The target is a sulfotransferase from Gammaproteobacteria, or possibly one domain of it.

Target sequence: MAGMVPTGGSRDCLRPASGGSAPVSPPRVQFVIGGVQKGGTTALARYMAQHPDVRLPHGKEAHVFDAPSFDESWDVARVDAAYAPHFAGQPPGGVHGDATPIYMLHPLLVERIARYNPQMRWILLLRDPAERAISHFNMERRRGLEHWPLLPALLLERFRLSGHGDDFSDRSPLRTYSYRLRGDYVRQLDAIHAHFPAAQVKLLRSDRLRRAPQSCLEEIFDFLGLPPPRSPIDVAPVFEGGYRAPGPLLSGFVRWLFRRERRELARRYGIRF

Starting binder: MEKKILKKLKKVMNFLSPEDEDKLAKKLAEYASKKPPWPEMSEKEKEEFYEKLIKIGEELEKEAKE

Predicted structure:
Amino acid sequence: MAGMVPTGGSRDCLRPASGGSAPVSPPRVQFVIGGVQKGGTTALARYMAQHPDVRLPHGKEAHVFDAPSFDESWDVARVDAAYAPHFAGQPPGGVHGDATPIYMLHPLLVERIARYNPQMRWILLLRDPAERAISHFNMERRRGLEHWPLLPALLLERFRLSGHGDDFSDRSPLRTYSYRLRGDYVRQLDAIHAHFPAAQVKLLRSDRLRRAPQSCLEEIFDFLGLPPPRSPIDVAPVFEGGYRAPGPLLSGFVRWLFRRERRELARRYGIRF
Amino acid sequence: MEKKILKKLKKVMNFLSPEDEDKLAKKLAEYASKKPPWPEMSEKEKEEFYEKLIKIGEELEKEAKE
């Protein structure tokens, strides 16, 4: 054989236990980038994946806890098994995460995560909720799932979601038309804090990640108990699709729709949009 | 349509509670259920939709002040 003279790997008896690998305990997921959709989670995941001790799913979003097939009887080992294919081929060890931005949206998902890992750390990127809603709407138009004008889509959202509040099926109204619901940050944060102390939740502004990504990453790695990376992290901007902003009057109206949410978020969490 | 409609709608909705906004959405949905889906509405039907929206909001404002 070639220089190393491995006994050829294909001979039967030569490799009886050569499944080659010792059994490896499935990794335990220790953090989630749990929201917000359209908040820059793709860029954050790409930056964090450059840290040698960070493990993220292929494609960044594992969708374990929001899968329609999720079973409430699953114990921790079964959830680990659901995650394991998402980390296949990655180096052993490190801190495993999941960047599925719907996780903060629904208290059922938060409860599932809490049962799986009560030590879970949450990283949340919050964006101006009006900007998030408009970005989300334009994404769904580009996907061919939204055919309504912006104003009716926002004003009738609650009706479109009626009967679908727990519907995680693919392309459900909950996934597709939740433009205002996903911007209701205080309610979502309250649901998270019912299970996770403030020390386990890192809140960051999406615009800060854009303007000062290095300092955001330093805080995140410290939050995860990770040393600074030895090599610099490439923080080149990640394009997530553009959209044409509505005119100033319609944009102002959408922002006004979130006036109460913005007030409560500032009062309760000190975050101002 | 946008300036006049948005100005009137903002004025009306400024006085509505979140519960009244839910009533607005329900009443508007009942109206919309009698119409073609939005992509199939004529420009006249779209105009009538926005006029109905304002009318419902004004009715709810009156009820909130009684």
């Amino acid at each position: 054989m070639a220089g190393m003279v491995p006994t050829g790997g294909s001979r039967d008896c030569l490799r009886p236990a050569s499944g080659g690998s010792a059994p490896v305990s499935p990794p335990r997921v220790q953090f989630v980038i749990g929201g917000v959709q359209k908040g820059g989670t793709t860029a954050l995941a790409r930056y964090m994946a450059q840290h040698p001790d960070v493990r993220l799913p292929h494609g960044k979003e594992a969708h374990v806890f929001d899968a329609p097939s999720f079973d409430e009887s699953w114990d921790v080992a079964r959830v680990d098994a659901a995650y394991a294919p998402h980390f296949a081929g990655q180096p052993p060890g490190g801190v495993h995460g999941d960047a599925t931005p719907i996780y903060m949206l629904h208290p059922l998902l938060v409860e599932r995560i809490a049962r799986y890992n009560p030590q879970m750390r949450w990283i949340l990127l919050l964006r101006d909720p009006a900007e998030r809603a408009i970005s989300h709407f334009n994404m769904e138009r580009r996907r061919g799932l939204e055919h309504w004008p912006l104003l009716p889509a926002l004003l009738l959202e609650r009706f479109r979601l009626s009967g679908h509040g727990d519907d995680f099926s693919d392309r459900s109204p909950l996934r597709t038309y939740s433009y205002r619901l996903r911007g209701d940050y205080v309610r979502q944060l309250d649901a998270i804090h019912a299970h996770f102390p403030a020390a386990q939740v890192k809140l960051l502004r999406s615009d800060r990640l854009r303007r000062a990504p290095q300092s955001c990453l330093e805080e995140i790695f410290d939050f995860l108990g990770l040393p600074p990376p030895r090599s610099p992290i490439d923080v080149a901007p990640v394009f997530e699709g553009g959209y044409r902003a509505p005119g100033p009057l319609l944009s102002g109206f959408v922002r006004w729709l979130f006036r109460r949410e913005r007030r409560e978020l500032a009062r309760r969490y000190g975050i101002r949009f | 349509m946008e300036k006049k409609i948005l100005k009137k709608l903002k004025k009306v909705m400024n006085f509505l509670s979140p519960e009244d906004e839910d009533k607005l959405a329900k009443k508007l949905a009942e109206y919309a259920s009698k119409k073609p889906p939005w992509p199939e509405m004529s420009e006249k039907e779209k105009e009538e939709f926005y006029e109905k929206l304002i009318k419902i909001g004004e009715e709810l404002e009156k009820e909130a002040k009684e």

Nothing here has been measured: every structure and every effect on binding is a computed prediction.

## Leu6Ile

Leu6Ile, in the binder's first helix, likely favors complex formation strongly. The starting design has no reliable placement on the target, whereas the mutant settles with Ile6 against the target's Leu249, Leu250 and Phe253.

Leucine and isoleucine are equally large and both hydrophobic, so the difference probably lies in shape. Isoleucine branches at the beta carbon, next to the backbone, which may suit this nonpolar patch. The mutant becomes the current lead.

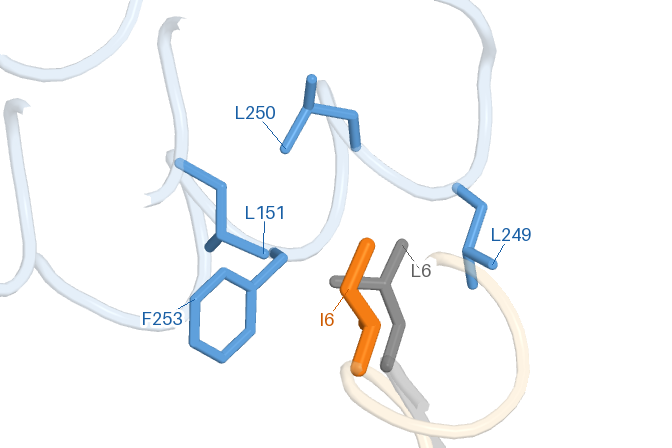
Leu6Ile, with the old side chain in gray, the new one in orange, and target Leu151, Leu249, Leu250 and Phe253 in blue. Throughout, dashed lines are the polar contacts of just the one model drawn; the text counts only contacts that most of the models share.

## Ile6Arg

If Ile6Arg is made, the binder is predicted to bind far worse, and it no longer adopts a dependable pose. Arginine brings a charge to the target's Leu249, Leu250 and Phe253, where burying it is probably costly. Ile6 stays.

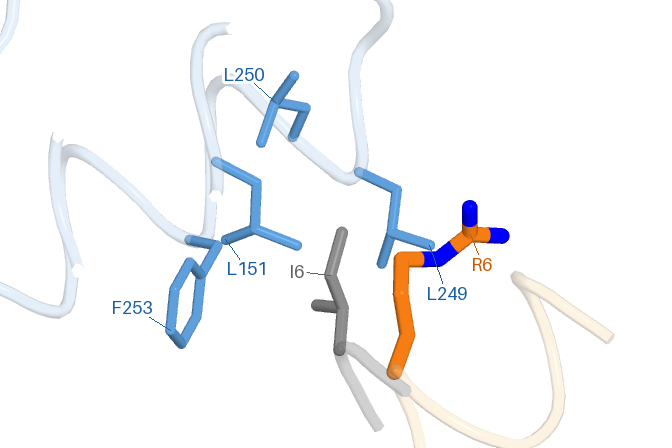
Ile6Arg, overlaid on the earlier design's pose, near target Leu151, Leu249, Leu250 and Phe253.

## Val12Ala

The Val12Ala mutant is a better predicted binder than the current lead. Neither side chain at this first-helix position makes a lasting contact with the target, so the contacts do not explain the gain. Ala12 joins Ile6 in the current lead.

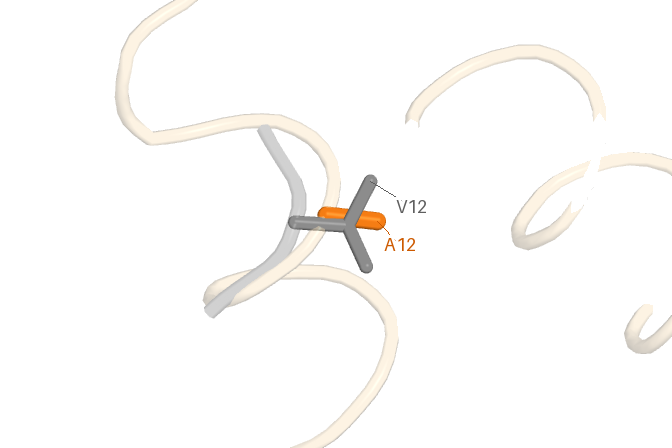
Val12Ala, with no target residue near enough to show.

## Ile6Val

Ile6Val likely disfavors complex formation. Valine still meets the target's Leu249 and Phe253 but loses Leu250, while binder Lys7 picks up a contact with Leu249. Valine is beta-branched like isoleucine but one carbon smaller, which suggests that reach matters as well as shape. The current lead keeps Ile6.

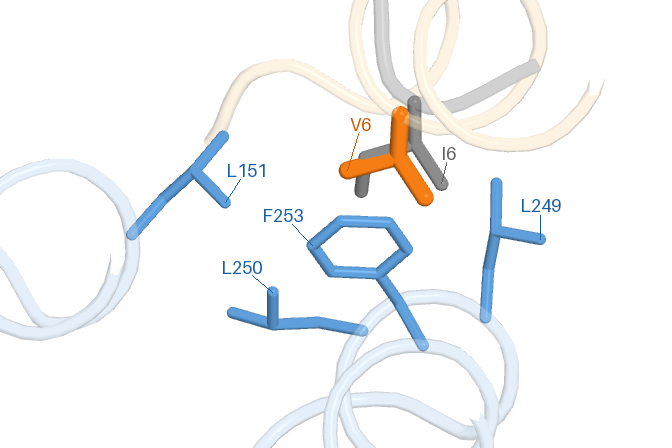
Ile6Val beside target Leu151, Leu249, Leu250 and Phe253.

## Glu2Leu

With Glu2Leu, the binder is expected to bind much less well. Both residues only graze the target's Leu151 and Leu250, and binder Phe49 gains a contact with target Pro152, so the contacts offer no clear cause. One possibility is that glutamate helps stabilize the start of the first helix, where negative charge is generally favorable. Glu2 is retained.

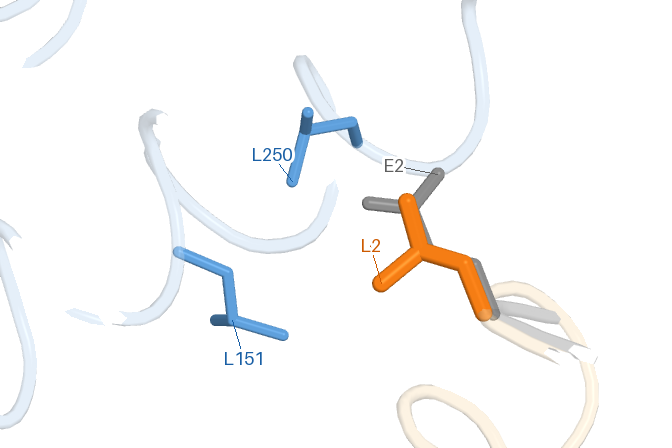
Glu2Leu near target Leu151 and Leu250.

## Ile6Leu

The Ile6Leu reversion is modelled as a far worse binder than the current lead. Leucine touches the target's Leu249, Leu250 and Phe253, as isoleucine does, and adds Leu151, but binder Ala32 loses its contact with target Phe159.

Fitting leucine here may shift the binder at the expense of distant packing, so extra neighbors need not mean a better fit. The reversion is dropped.

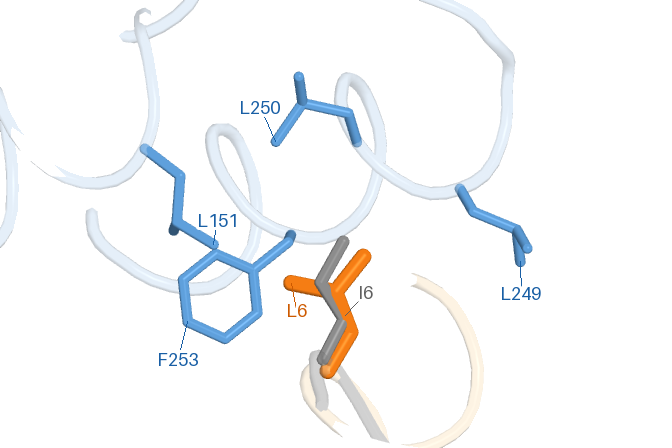
Ile6Leu with target Leu151, Leu249, Leu250 and Phe253.

## Phe49Ala

Phe49Ala likely weighs heavily against complex formation. In the current lead, Phe49 reaches from the third helix to the target's Leu156, while the mutant has no well-defined binding position. Removing the ring probably costs hydrophobic packing and may also loosen the binder's fold. Phe49 stays.

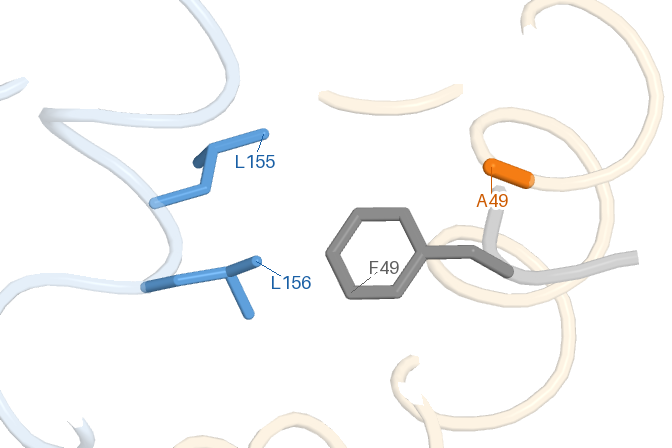
Phe49Ala near target Leu155 and Leu156.

## Met13Phe

If Met13Phe is made, predicted binding falls sharply. Met13, in the first helix, rests against the target's Trp256, but with phenylalanine the binder cannot be placed reliably. Both residues are hydrophobic, so flexible methionine may fit a space that a rigid ring cannot. The current lead is unchanged.

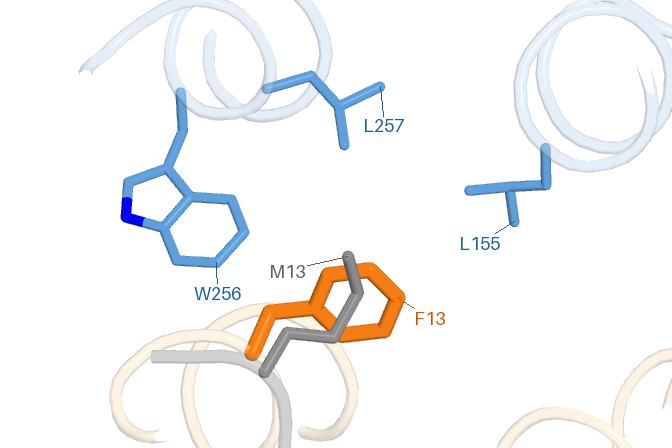
Met13Phe beside target Leu155, Trp256 and Leu257.

## Ile6Tyr

The Ile6Tyr mutant is computed to be a much poorer binder than the current lead. Packing against the target's Leu249, Leu250 and Phe253 gives way to an uncertain pose. Tyrosine's ring and polar hydroxyl are probably hard to accommodate on this patch, and the mutation is discarded.

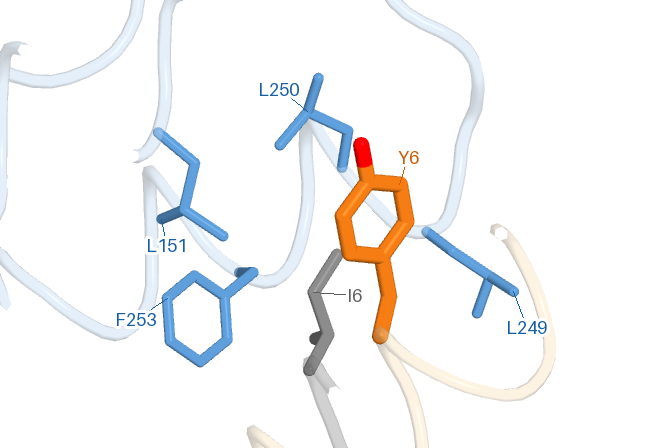
Ile6Tyr near target Leu151, Leu249, Leu250 and Phe253.

## Ala32Thr

Ala32Thr, in the second helix, likely disfavors complex formation. Alanine lies against the target's Phe159, whereas threonine meets its Trp148. Binder Met13 gains target Leu155, and binder Asn14 gains packing with target Trp256 and a backbone hydrogen bond to Arg260.

In exchange, binder Pro18 and Ala25 part from target Arg260 and Arg158, respectively, and binder Glu21 loses its salt bridge to target Arg259. The larger side chain seems to reposition the second helix at a net cost. Ala32 is kept.

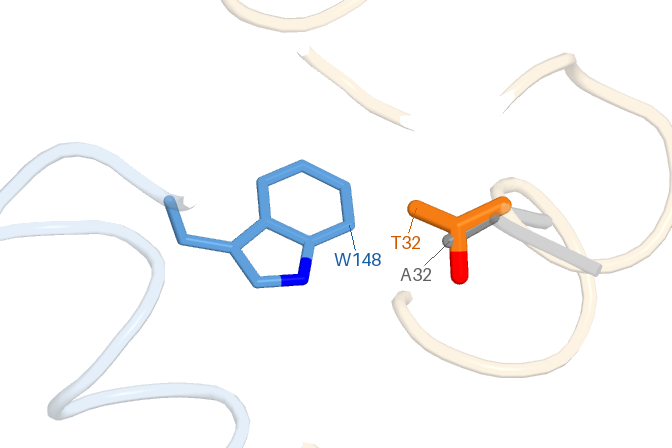
Ala32Thr beside target Trp148, with the earlier binder overlaid on the new pose.

## Ile6Trp

With Ile6Trp, the binder is predicted to bind far more weakly, and no trustworthy pose emerges. As with tyrosine, the aromatic side chain is probably too bulky for the space isoleucine fills against the target's Leu249, Leu250 and Phe253. Ile6 remains.

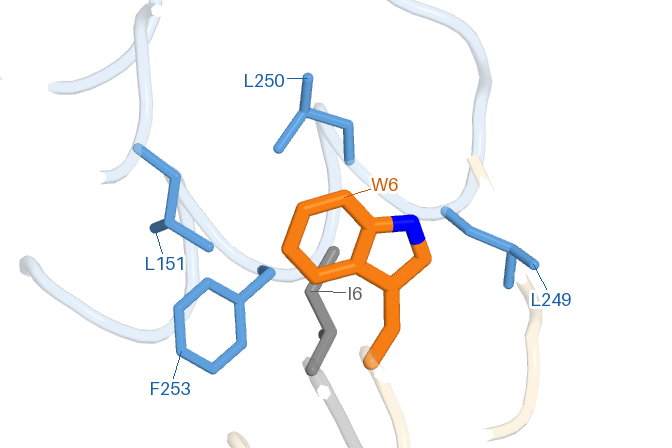
Ile6Trp with target Leu151, Leu249, Leu250 and Phe253.

## Ala32Thr, Ser33Asp and Leu53Glu

The mutant combining Ala32Thr, Ser33Asp and Leu53Glu is a far worse predicted binder than the current lead. In the second helix, Ala32 rests on the target's Phe159 and Ser33 brushes it, but neither replacement holds a target contact. In the third helix, Glu53 still meets target Leu155, now setting a charged residue against a nonpolar one.

Binder Glu21 trades its salt bridges to target Arg259 and Arg260 for one to Arg180. Target Arg260 also loses binder Pro18 and gains a backbone hydrogen bond with binder Asn14, while binder Met13 gains target Leu155. Any of the three mutations could contribute to the decline, and none is carried forward.

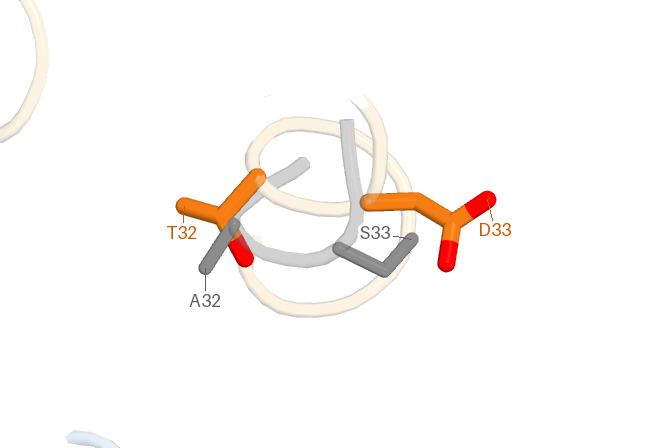
Ala32Thr and Ser33Asp, with the earlier binder overlaid on the new pose and no target residue close enough to draw.

## Lys10Asn

Lys10Asn likely hinders complex formation severely. Lys10, in the first helix, lies against the target's Trp256, while the mutant finds no convincing pose. Lysine's long hydrocarbon stem can cover an aromatic ring, whereas asparagine is short and less suited to helices. Either difference could matter, and Lys10 stays.

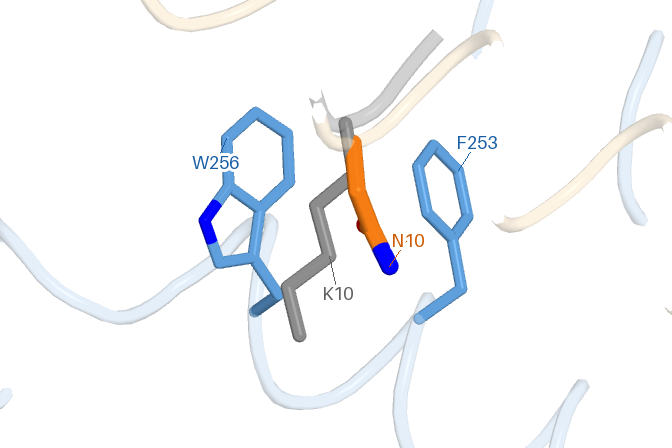
Lys10Asn near target Phe253 and Trp256.

## Glu2Gln, Ile6Val and Pro39Tyr

If Glu2Gln, Ile6Val and Pro39Tyr are made together, binding is expected to be far worse. In the current lead, Glu2 skims target Leu151 and Leu250, Ile6 sits on its nonpolar patch, and the loop residue Pro39 contacts target Trp148. The mutant has no settled placement.

Ile6Val alone carries a smaller penalty, so one or both of the other mutations probably add to it. All three are discarded.

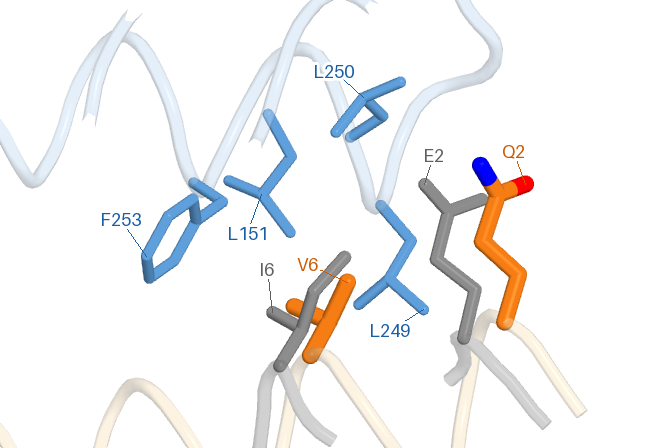
Ile6Val and Glu2Gln near target Leu151, Leu249, Leu250 and Phe253.

## Ala29Gly

The Ala29Gly mutant is modelled as a better binder than the current lead. Ala29, in the second helix, presses on the target's Phe159, whereas glycine only brushes that residue and Leu156. Binder Ala32 moves from Phe159 to target Trp148, binder Met13 gains target Leu155, and binder Glu21 adds a salt bridge to target Arg180. In the binder's loop, Trp38 and Pro39 lose target Pro152 and Trp148, respectively.

Glycine usually destabilizes helices, but removing a methyl group here may let the binder settle more favorably. Gly29 enters the current lead.

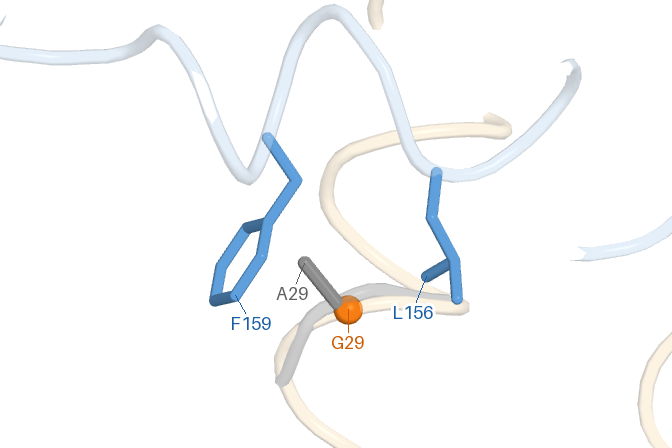
Ala29Gly near target Leu156 and Phe159, with the earlier binder overlaid on the new pose.

## Ile5Val, Asn14Glu and Glu45Gln

Together, Ile5Val, Asn14Glu and Glu45Gln likely favor complex formation. Binder position 5 only grazes target Leu151 before and after, and position 45, in the third helix, holds no target contact either way.

The visible change is in the first helix, where Glu14 packs against target Trp256, which Asn14 scarcely reaches. Glutamate's extra length may help, although its effect cannot be separated from the other two. All three are carried forward.

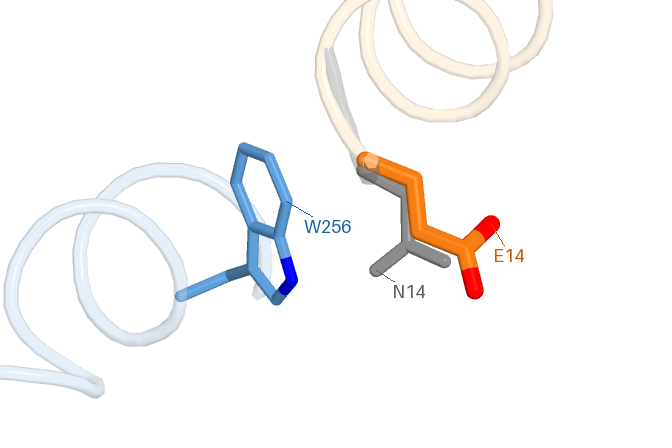
Asn14Glu beside target Trp256.

## The resulting design

The best design overall carries Ile5Val, Leu6Ile, Val12Ala, Asn14Glu, Ala29Gly and Glu45Gln. It is predicted to bind far better than the starting design, with a confidently modelled interface.

Final binder: MEKKVIKKLKKAMEFLSPEDEDKLAKKLGEYASKKPPWPEMSEKQKEEFYEKLIKIGEELEKEAKE

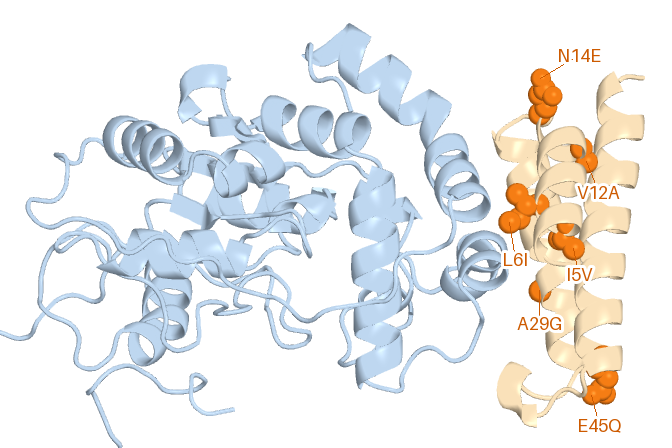
The whole final complex, with the target in pale blue, the binder in pale orange, and side chains that differ from the start as orange spheres.

The predictions favor a first helix that matches the target's hydrophobic surface in shape. Isoleucine is the best residue tried at binder position 6, apparently having both the branching and the reach for target Leu249, Leu250 and Phe253. Long, flexible side chains suit target Trp256, as with binder Lys10, Met13 and possibly Glu14.

In the second helix, the predictions favor small residues, glycine at 29 and alanine at 32. Acidic side chains there complement the target's arginines, with binder Glu21 bridging to Arg180, Arg259 and Arg260, and binder Asp22 to Arg158, though neither is tested by mutation.

Farther along, binder Phe49 appears to need its large hydrophobic side chain, which ends up against target Trp148 and Pro152. Binder Trp38, Pro39, Met41, Tyr50 and Leu53 extend this largely nonpolar contact.

The predictions argue against charged or aromatic residues at binder position 6, and even against leucine or valine there. They also disfavor leucine at 2, asparagine at 10, phenylalanine at 13, threonine at 32 and alanine at 49.